Stepwise mutations in a nanobody against a receiver domain

The target was a response regulator receiver domain-containing protein from Kordiimonas.

Target sequence: MTLNICLIEDDPTIRKALSKVLEREGHFVAVCSNGREGLNIASSRPFDLVITDIIMPEVEGIEVIQKLRQHQPDLRIIAMSGGGRVGNTDFLEIAKSIGAHEVLYKPVTRTEVMQAIERCMAQ

Starting nanobody, numbered sequentially along the chain: EVQLVESGGGLVQAGGSLRLSCAASGSTFNILMMGWYRQAPGKQRVVVASIFNDGSPFYSNSVKGRFTISRDNAKNTVYLQMNSLKPEDTAVYYCWLLNRGGELYWGQGTQVTVSS

A model of the two together, with the target as the first chain:
Amino acid sequence: MTLNICLIEDDPTIRKALSKVLEREGHFVAVCSNGREGLNIASSRPFDLVITDIIMPEVEGIEVIQKLRQHQPDLRIIAMSGGGRVGNTDFLEIAKSIGAHEVLYKPVTRTEVMQAIERCMAQ
Amino acid sequence: EVQLVESGGGLVQAGGSLRLSCAASGSTFNILMMGWYRQAPGKQRVVVASIFNDGSPFYSNSVKGRFTISRDNAKNTVYLQMNSLKPEDTAVYYCWLLNRGGELYWGQGTQVTVSS
Repeated sequence: MTLNICLIEDDPTIRKALSKVLEREGHFVAVCSNGREGLNIASSRPFDLVITDIIMPEVEGIEVIQKLRQHQPDLRIIAMSGGGRVGNTDFLEIAKSIGAHEVLYKPVTRTEVMQAIERCMAQ
Repeated sequence: EVQLVESGGGLVQAGGSLRLSCAASGSTFNILMMGWYRQAPGKQRVVVASIFNDGSPFYSNSVKGRFTISRDNAKNTVYLQMNSLKPEDTAVYYCWLLNRGGELYWGQGTQVTVSS
């Protein structure tokens, strides 16, 4: 299936790599480098999915999830966090508790990203 | 640095109520959200409830409708009102605070025991 995806990621290398993976899978991807830009674009037109980093460089992603869940209850949200998987569990549990549908621990593989999208959209 | 002090735990019969408090002190000017998690013996800790600085609350499904989180911004204090308590609510309850810089702080915990 083809999705309209908003990708919010402040690291330009990660943003470019992820957008290429998603486009290769047949999705339309709008890229954003910070939470404010992401909220503006996600509010200006419909998306099926938002993928957002939590830290950009502050924890802007937590507020992004809060605001998107308040205003767009049908929008699917995947949260990403960097660092070691053990060390970032608390941020991702917080993100899930406020409405993120799936979580990803960076660094991510293509397979992990595609599986997370499949689980997120099946909900 | 931030310090969190929990209070209000104790022993209560099933169906009863408790109110937990958590006061934050230190560098508290940049708080994004505060909340509670709990850990029962031999189990992993789970987020119970959280509240953003603007007062927006979130609850786990296991406590929704029974627990209420609230915040006094003037005192940098968060409260957890726990009603209709069940034996499965028995756990150590920990306060946590997330600031906008991404620093996450934890309290030392308060024991809640619900007898049948």

Every binding outcome here is a prediction drawn from computer models of the target and binder together, and neither structures nor outcomes were measured.

We began with Gly102Ala, in the binder's CDR3, where the glycine only grazed the target's Val59. The mutation was predicted to boost binding. The alanine rested against the target's Phe91, so its methyl group probably added a little hydrophobic contact without crowding the loop. This design became the parent, the one on which subsequent mutations were made.

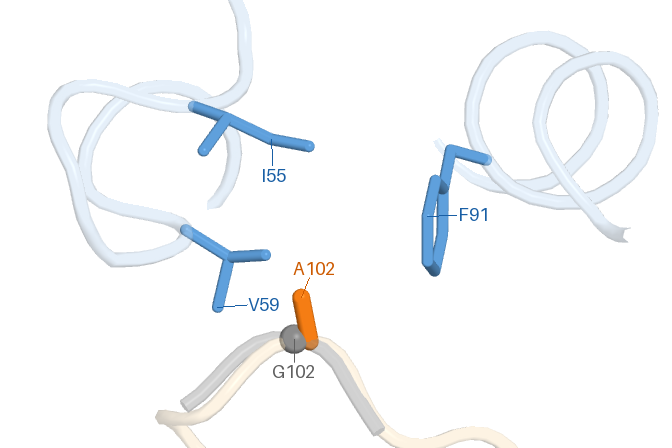
Gly102Ala near target Ile55, Val59 and Phe91, with the old side chain in gray, the new one in orange and target residues in blue. The close-ups each come from a single predicted structure, whose polar contacts are dashed; the discussion ignores those that don't recur across predictions.

Next came Asn99Gln, lengthening a CDR3 side chain that brushed the target's Val59. This variant was predicted to bind more weakly and was set aside. The glutamine found no steady partner. Although the binder's Gly101 gained a backbone hydrogen bond to target Glu60, its Asp54, Ser56 and Arg100 lost hydrogen bonds to target Gln66, Gln70 and Val59, respectively. The cost therefore seemed to lie elsewhere in the interface.

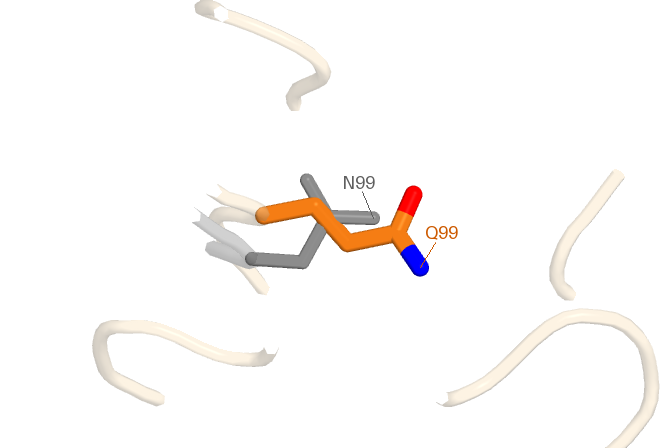
Asn99Gln, with no target residue close enough to be drawn.

Gly101Ser altered a CDR3 residue with no consistent target contact. It was predicted to be neutral, and the parent stayed. The serine only skimmed the target's Glu58, presumably too lightly to matter.

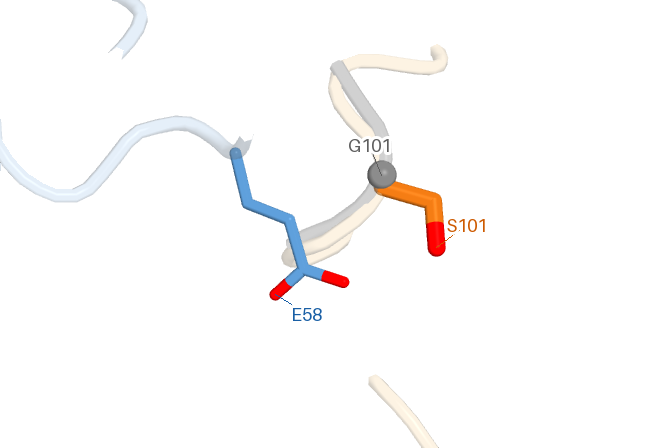
Gly101Ser beside target Glu58.

The following step combined Phe52Leu, Phe58Val, Leu98Val and Leu104Phe. In CDR2, Phe52 lay against target Ile62, Gln66 and Ile98, and Phe58 against Ile98. In CDR3, Leu98 met target Phe91, while Leu104 met Asp90, Phe91 and Ile94. The set was predicted to diminish binding sharply and was dropped. No reliable pose emerged, so there were no new contacts to read. All the side chains remained hydrophobic, which suggests that shape mattered as well.

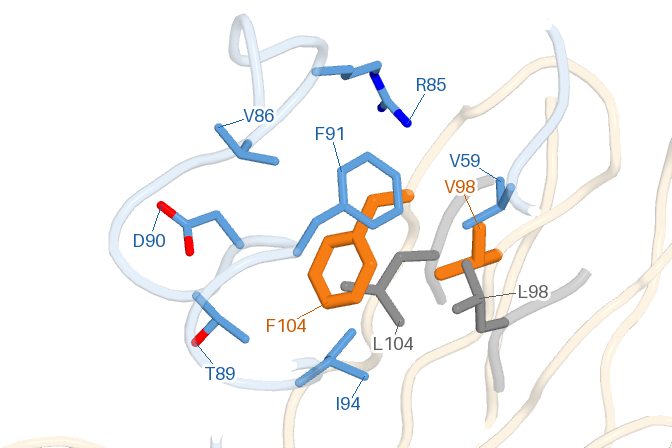
Leu104Phe and Leu98Val near target Val59, Asp90, Phe91 and Ile94.

Then came Leu32Tyr, Asp54Glu, Phe58Trp and Ala102Tyr. Leu32, in CDR1, sat against target Ile62 and Glu63, and Asp54, in CDR2, had a hydrogen bond to target Gln66 and a salt bridge to Lys67. Phe58 and Ala102 touched target Ile98 and Phe91, respectively. The combination was predicted to be deleterious and was not kept.

The binder had shifted. Its Tyr32 hydrogen-bonded to target Glu60 and the Ile54 backbone, its Trp58 to the target's Ser97 backbone, and its Tyr102 to the target's Gly82 backbone, each ring packing against nearby residues too. But its Glu54 had no steady partner, its Met33 traded target Ile94 for Ile62, and its Phe52 left target Gln66 and Ile98. The new contacts apparently did not repay the loss of the old fit.

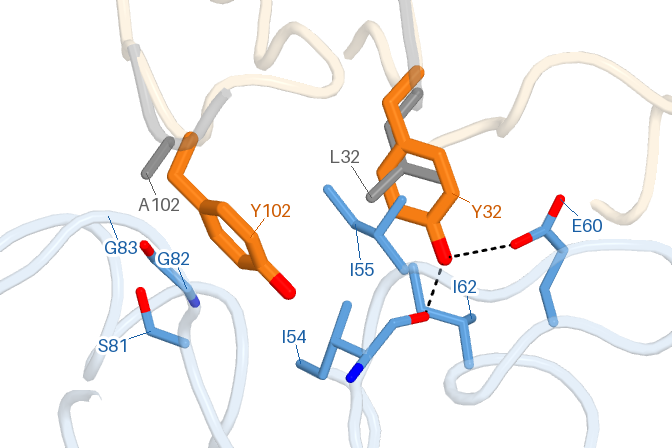
Ala102Tyr and Leu32Tyr near target Ile54, Ile55, Glu60 and Gly82, with the old binder laid onto the new pose.

Another step joined Leu32Phe, Ser50Tyr, Phe52Trp and Leu98Val. Leu32 and Phe52 shared the target's Ile62, Ser50 in CDR2 grazed its Ile98, and Leu98 touched its Phe91. Together they were predicted to diminish binding greatly, leaving the parent in place. The complex could not be modeled with confidence. Enlarging several neighboring side chains may have overfilled the space facing target Ile62 and Ile98.

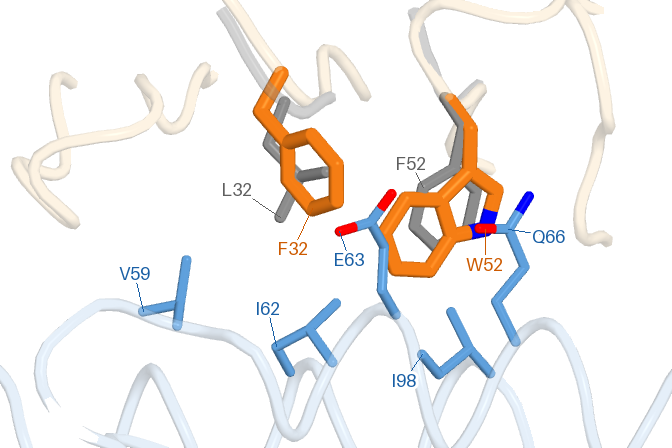
Phe52Trp and Leu32Phe, laid onto the parent's pose, near target Ile62, Glu63, Gln66 and Ile98.

We turned to CDR3 with Trp96Asn, Arg100Val, Ala102Arg and Leu104Trp. Trp96 and Leu104 covered target Ile94, and Ala102 met Phe91. Arg100 made a salt bridge to target Glu63 and a backbone-to-backbone hydrogen bond with Val59. The variant was predicted to bind far more weakly and was discarded. It had no dependable pose, and losing the aromatic ring, losing the salt bridge or adding bulk could each have contributed.

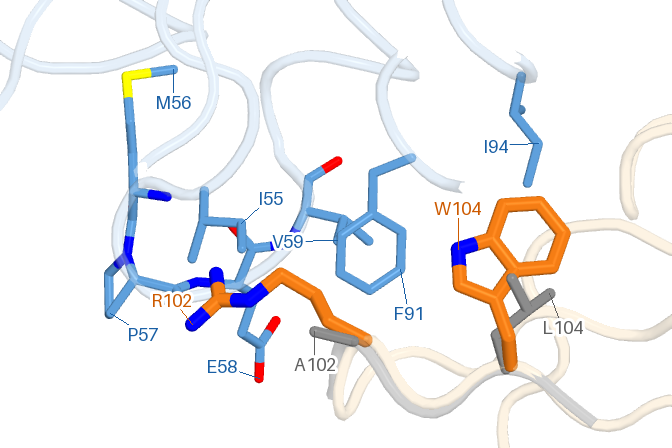
Ala102Arg and Leu104Trp, laid onto the parent's pose, near target Ile55, Val59, Phe91 and Ile94.

Leu32Val, Leu98Ile, Arg100Pro and Leu104Arg followed. The leucines had touched the target around Ile62, Phe91 and Ile94, and the arginine had held its Val59 and Glu63. This set was predicted to be strongly deleterious, so the parent stood. No convincing pose was found. Proline can neither form a salt bridge nor donate a backbone hydrogen bond, and Arg104 brought charge to a largely hydrophobic spot, but their effects could not be separated.

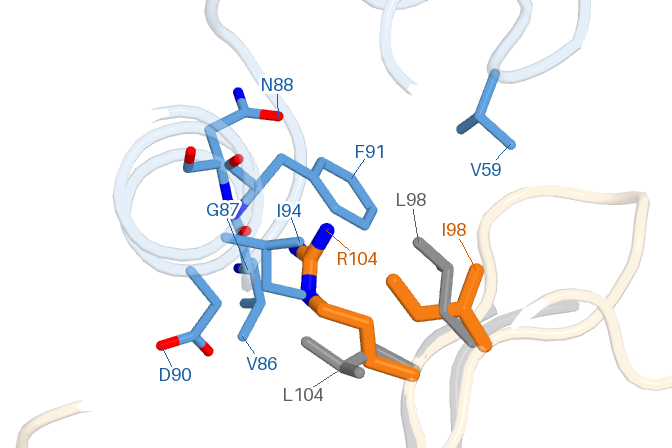
Leu104Arg and Leu98Ile, laid onto the parent's pose, near target Val59, Asp90, Phe91 and Ile94.

The next group was Leu32Val, Asn99Asp, Arg100Met and Ala102Trp. Leu32 and Arg100 both contacted target Glu63, Asn99 brushed Val59, and Ala102 lay on Phe91. These mutations were predicted to diminish binding severely and were not retained. The placement was again uncertain. Removing a positive charge and adding a negative one plausibly suited this acidic stretch of target poorly, though the bulky tryptophan was also a suspect.

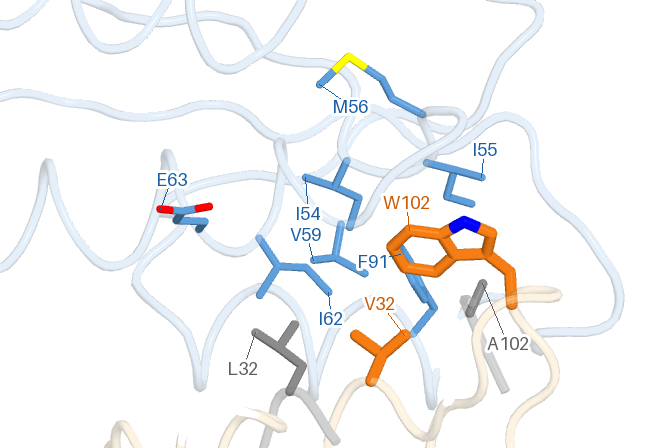
Ala102Trp and Leu32Val near target Ile55, Val59, Ile62 and Phe91.

Ala102Pro changed only the alanine resting on target Phe91. It was predicted to be highly deleterious, and the alanine stayed. The proline actually touched more of the target, reaching Ile55 and Glu60 as well as Phe91, and the binder's Tyr37 gained a hydrogen bond to the target's Asp90 backbone. However, the backbone bond between binder Arg100 and target Val59 disappeared. The rigid ring probably bent CDR3 away from that pairing.

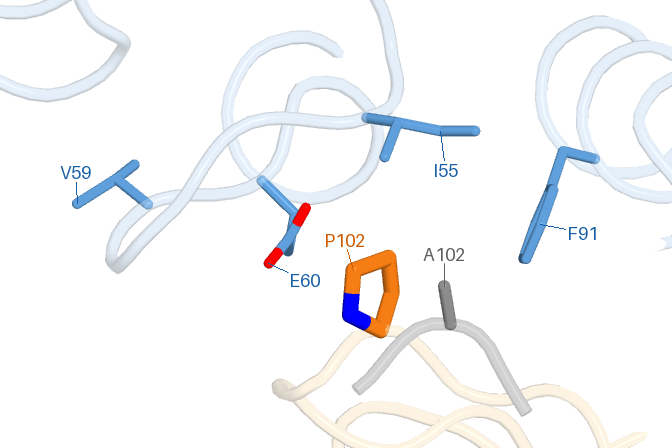
Ala102Pro near target Ile55, Val59, Glu60 and Phe91.

Leu32Glu replaced the leucine lying against target Ile62 and Glu63. The variant was predicted to bind much more weakly and was rejected. With no trustworthy pose, we can only infer the cause: a carboxylate would cover the isoleucine poorly and be repelled by the target's glutamate.

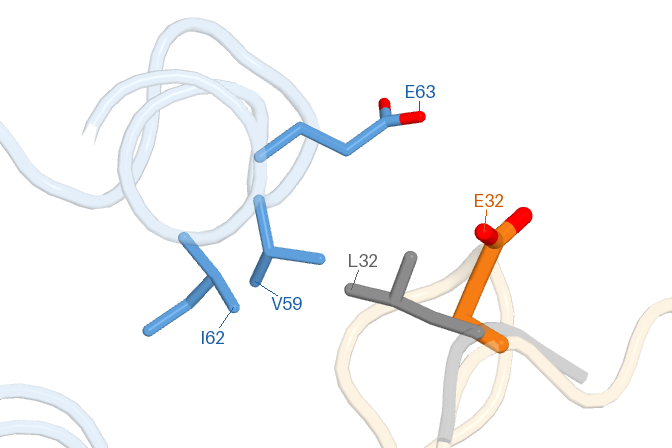
Leu32Glu, laid onto the parent's pose, near target Val59, Ile62 and Glu63.

We then had Phe52Ile, Asp54Leu, Phe58Tyr and Ala102Ser. The phenylalanines shared target Ile98, Asp54 engaged Gln66 and Lys67, and Ala102 met Phe91. The step was predicted to diminish binding heavily, and the parent was unchanged. The modeling settled on no clear pose. Giving up both the ring at 52 and the polar bonds at 54 may have loosened CDR2.

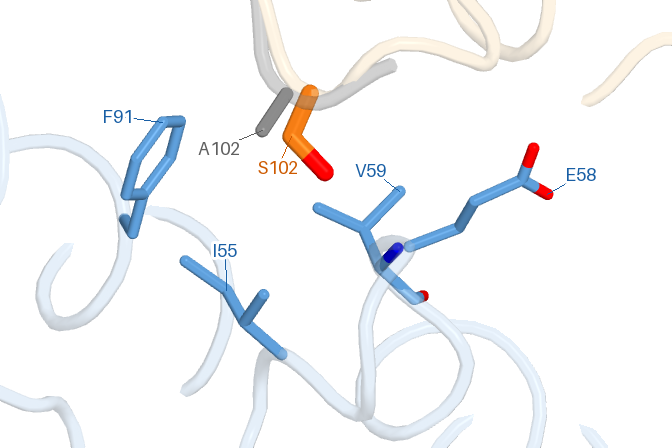
Ala102Ser, laid onto the parent's pose, near target Ile55, Glu58, Val59 and Phe91.

Phe52Trp now appeared alone, at the residue spanning target Ile62, Gln66 and Ile98. It was predicted to be very deleterious and was dropped. This one mutation was enough to leave the pose unresolved. Since the smaller leucine and isoleucine had also fared badly, albeit in combinations, the site seemed to fit phenylalanine's particular size and shape.

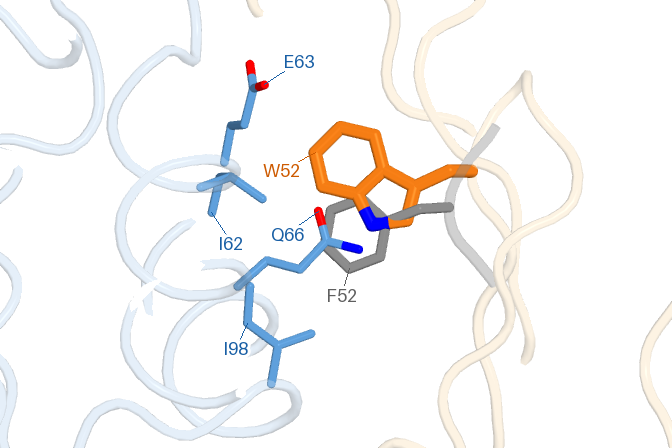
Phe52Trp near target Ile62, Glu63, Gln66 and Ile98.

Phe58Leu changed the other aromatic residue on target Ile98. This design was predicted to bind more weakly, so the parent remained. The leucine still lay against Ile98, and the contacts did not explain the decline.

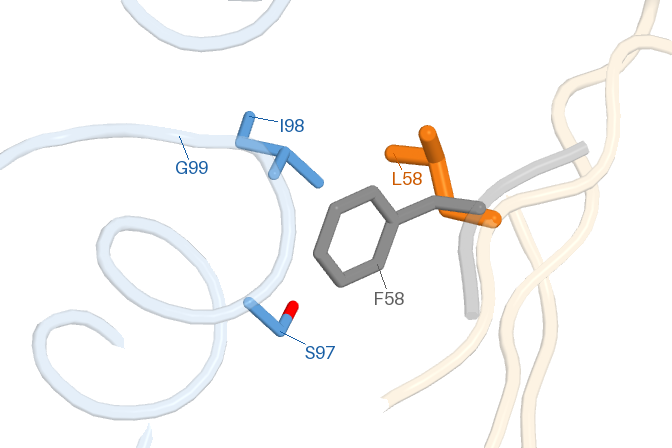
Phe58Leu near target Ser97, Ile98 and Gly99.

After that came Leu32Phe, Asp54Gly, Ser56Asp and Leu104Glu. Asp54 and Ser56 both hydrogen-bonded to target Gln66, with Ser56 also reaching Gln70, while the leucines covered target Ile62 and Ile94. The group was predicted to diminish binding markedly and was not carried forward. It gave no credible pose. One possible contributor was Glu104, whose negative charge would have faced the target's Asp90.

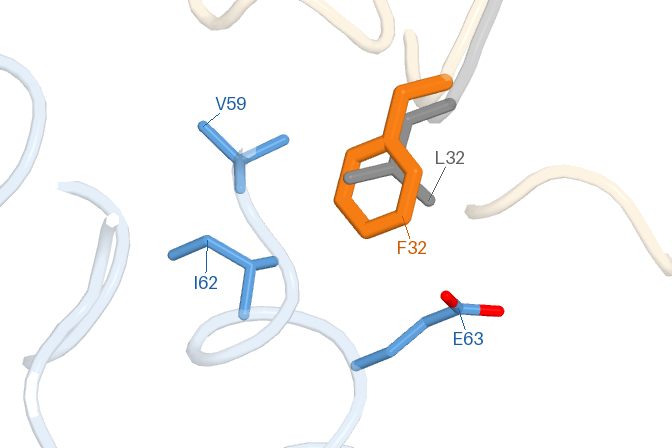
Leu32Phe, laid onto the parent's pose, near target Val59, Ile62 and Glu63.

Ser56Asn, Asn99Asp, Ala102Arg and Glu103Arg were made together. Ser56 bonded to target Gln66 and Gln70, Asn99 grazed Val59, Ala102 touched Phe91, and Glu103 had no regular partner. This variant was predicted to bind far more weakly and was put aside. Its pose was indeterminate, though a long, charged arginine seemed an awkward substitute for the small methyl group at 102.

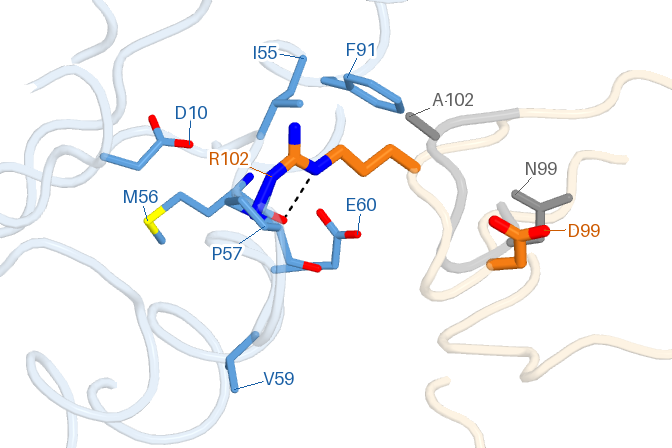
Ala102Arg and Asn99Asp near target Ile55, Val59, Glu60 and Phe91.

The next step brought Ser56Leu, Asn99Leu, Arg100Tyr and Leu104Ala. Ser56 had bonded to target Gln66 and Gln70, Asn99 and Arg100 had met Val59, and Leu104 had covered Asp90, Phe91 and Ile94. The set was predicted to be severely deleterious, and the parent was kept. No firm pose appeared, perhaps because hydrogen bonds, the salt bridge to target Glu63 and hydrophobic bulk were removed at once.

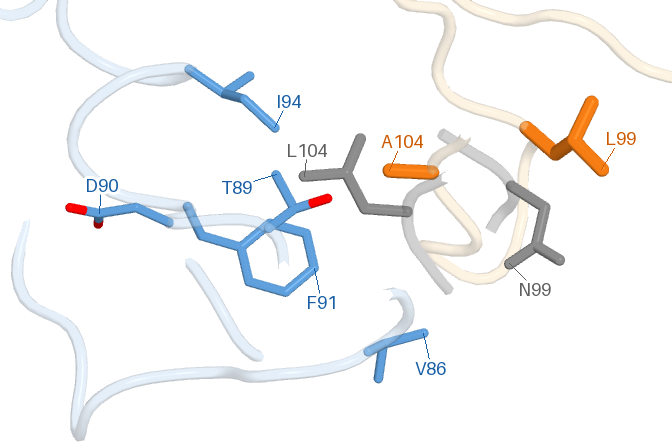
Leu104Ala and Asn99Leu near target Asp90, Phe91 and Ile94.

Then came Phe29Ser, Phe58Asn, Asn99Gln and Gly101Ser. Phe29, in CDR1, and Gly101 had no steady target contact, while Phe58 lay on target Ile98 and Asn99 brushed Val59. The combination was predicted to boost binding, and it became the parent.

Ser29 remained clear of the target, Asn58 still met its Ile98, and Gln99 and Ser101 just skimmed its Val59 and Glu58, respectively. The binder's Ser56 lost its bond to target Gln66, and its Leu98 left target Phe91. These contacts did not account for the gain. Alone, Asn99Gln had been predicted to be deleterious and Gly101Ser neutral, so either the other mutations helped or the effects depended on one another.

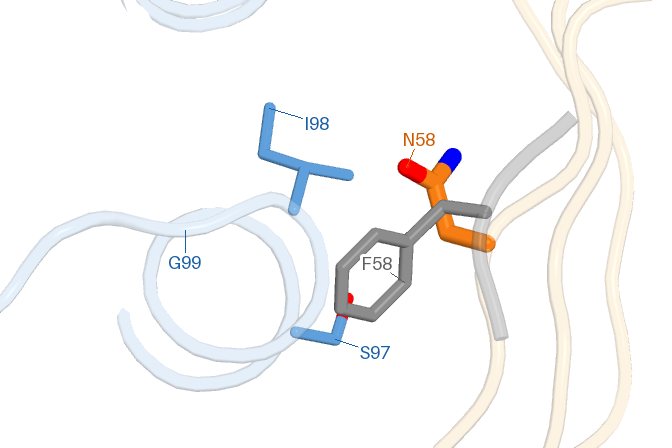
Phe58Asn near target Ser97, Ile98 and Gly99.

That design was the best overall, carrying Phe29Ser, Phe58Asn, Asn99Gln, Gly101Ser and Gly102Ala. It was predicted to bind far more tightly than the starting nanobody, although its modeled interface was only moderately confident.

Final sequence: EVQLVESGGGLVQAGGSLRLSCAASGSTSNILMMGWYRQAPGKQRVVVASIFNDGSPNYSNSVKGRFTISRDNAKNTVYLQMNSLKPEDTAVYYCWLLQRSAELYWGQGTQVTVSS

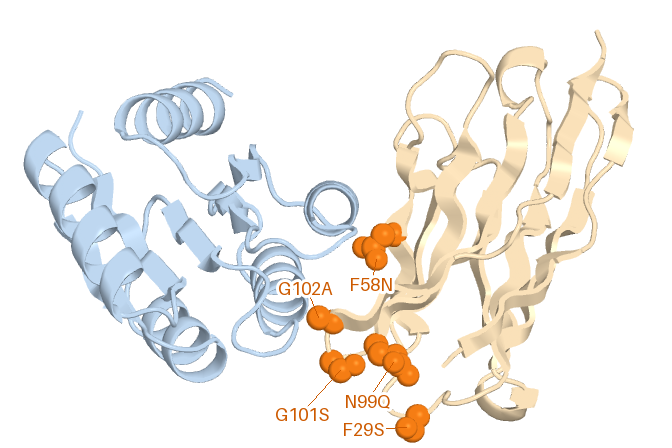
The whole final complex, with the target in pale blue, the binder in pale orange and side chains that differ from the start as orange spheres.

So what did this target want? The predictions favored well-fitted hydrophobic side chains over its helical surface: the binder's Leu32 on target Ile62, Phe52 between target Ile62 and Ile98, and Met33, Trp96 and Leu104 on target Ile94. Polar contacts completed the modeled fit, with binder Arg100 holding target Glu63 and the Val59 backbone, and binder Asp54 bonding to target Gln66. From the framework, Arg45 and Trp106 met target Asp90, and Val47 met target Glu93 and Ser97. Those residues and Met33 were never varied, and Asp54, Trp96, Arg100 and Leu104 changed only in groups, so their individual importance remained an inference.

On the binder, the predictions also favored a small alanine at 102 and allowed polar residues at 29, 58, 99 and 101 in combination. They argued against glutamate at 32, tryptophan at 52, leucine at 58 and proline at 102, and against gaining new contacts at the expense of the existing fit.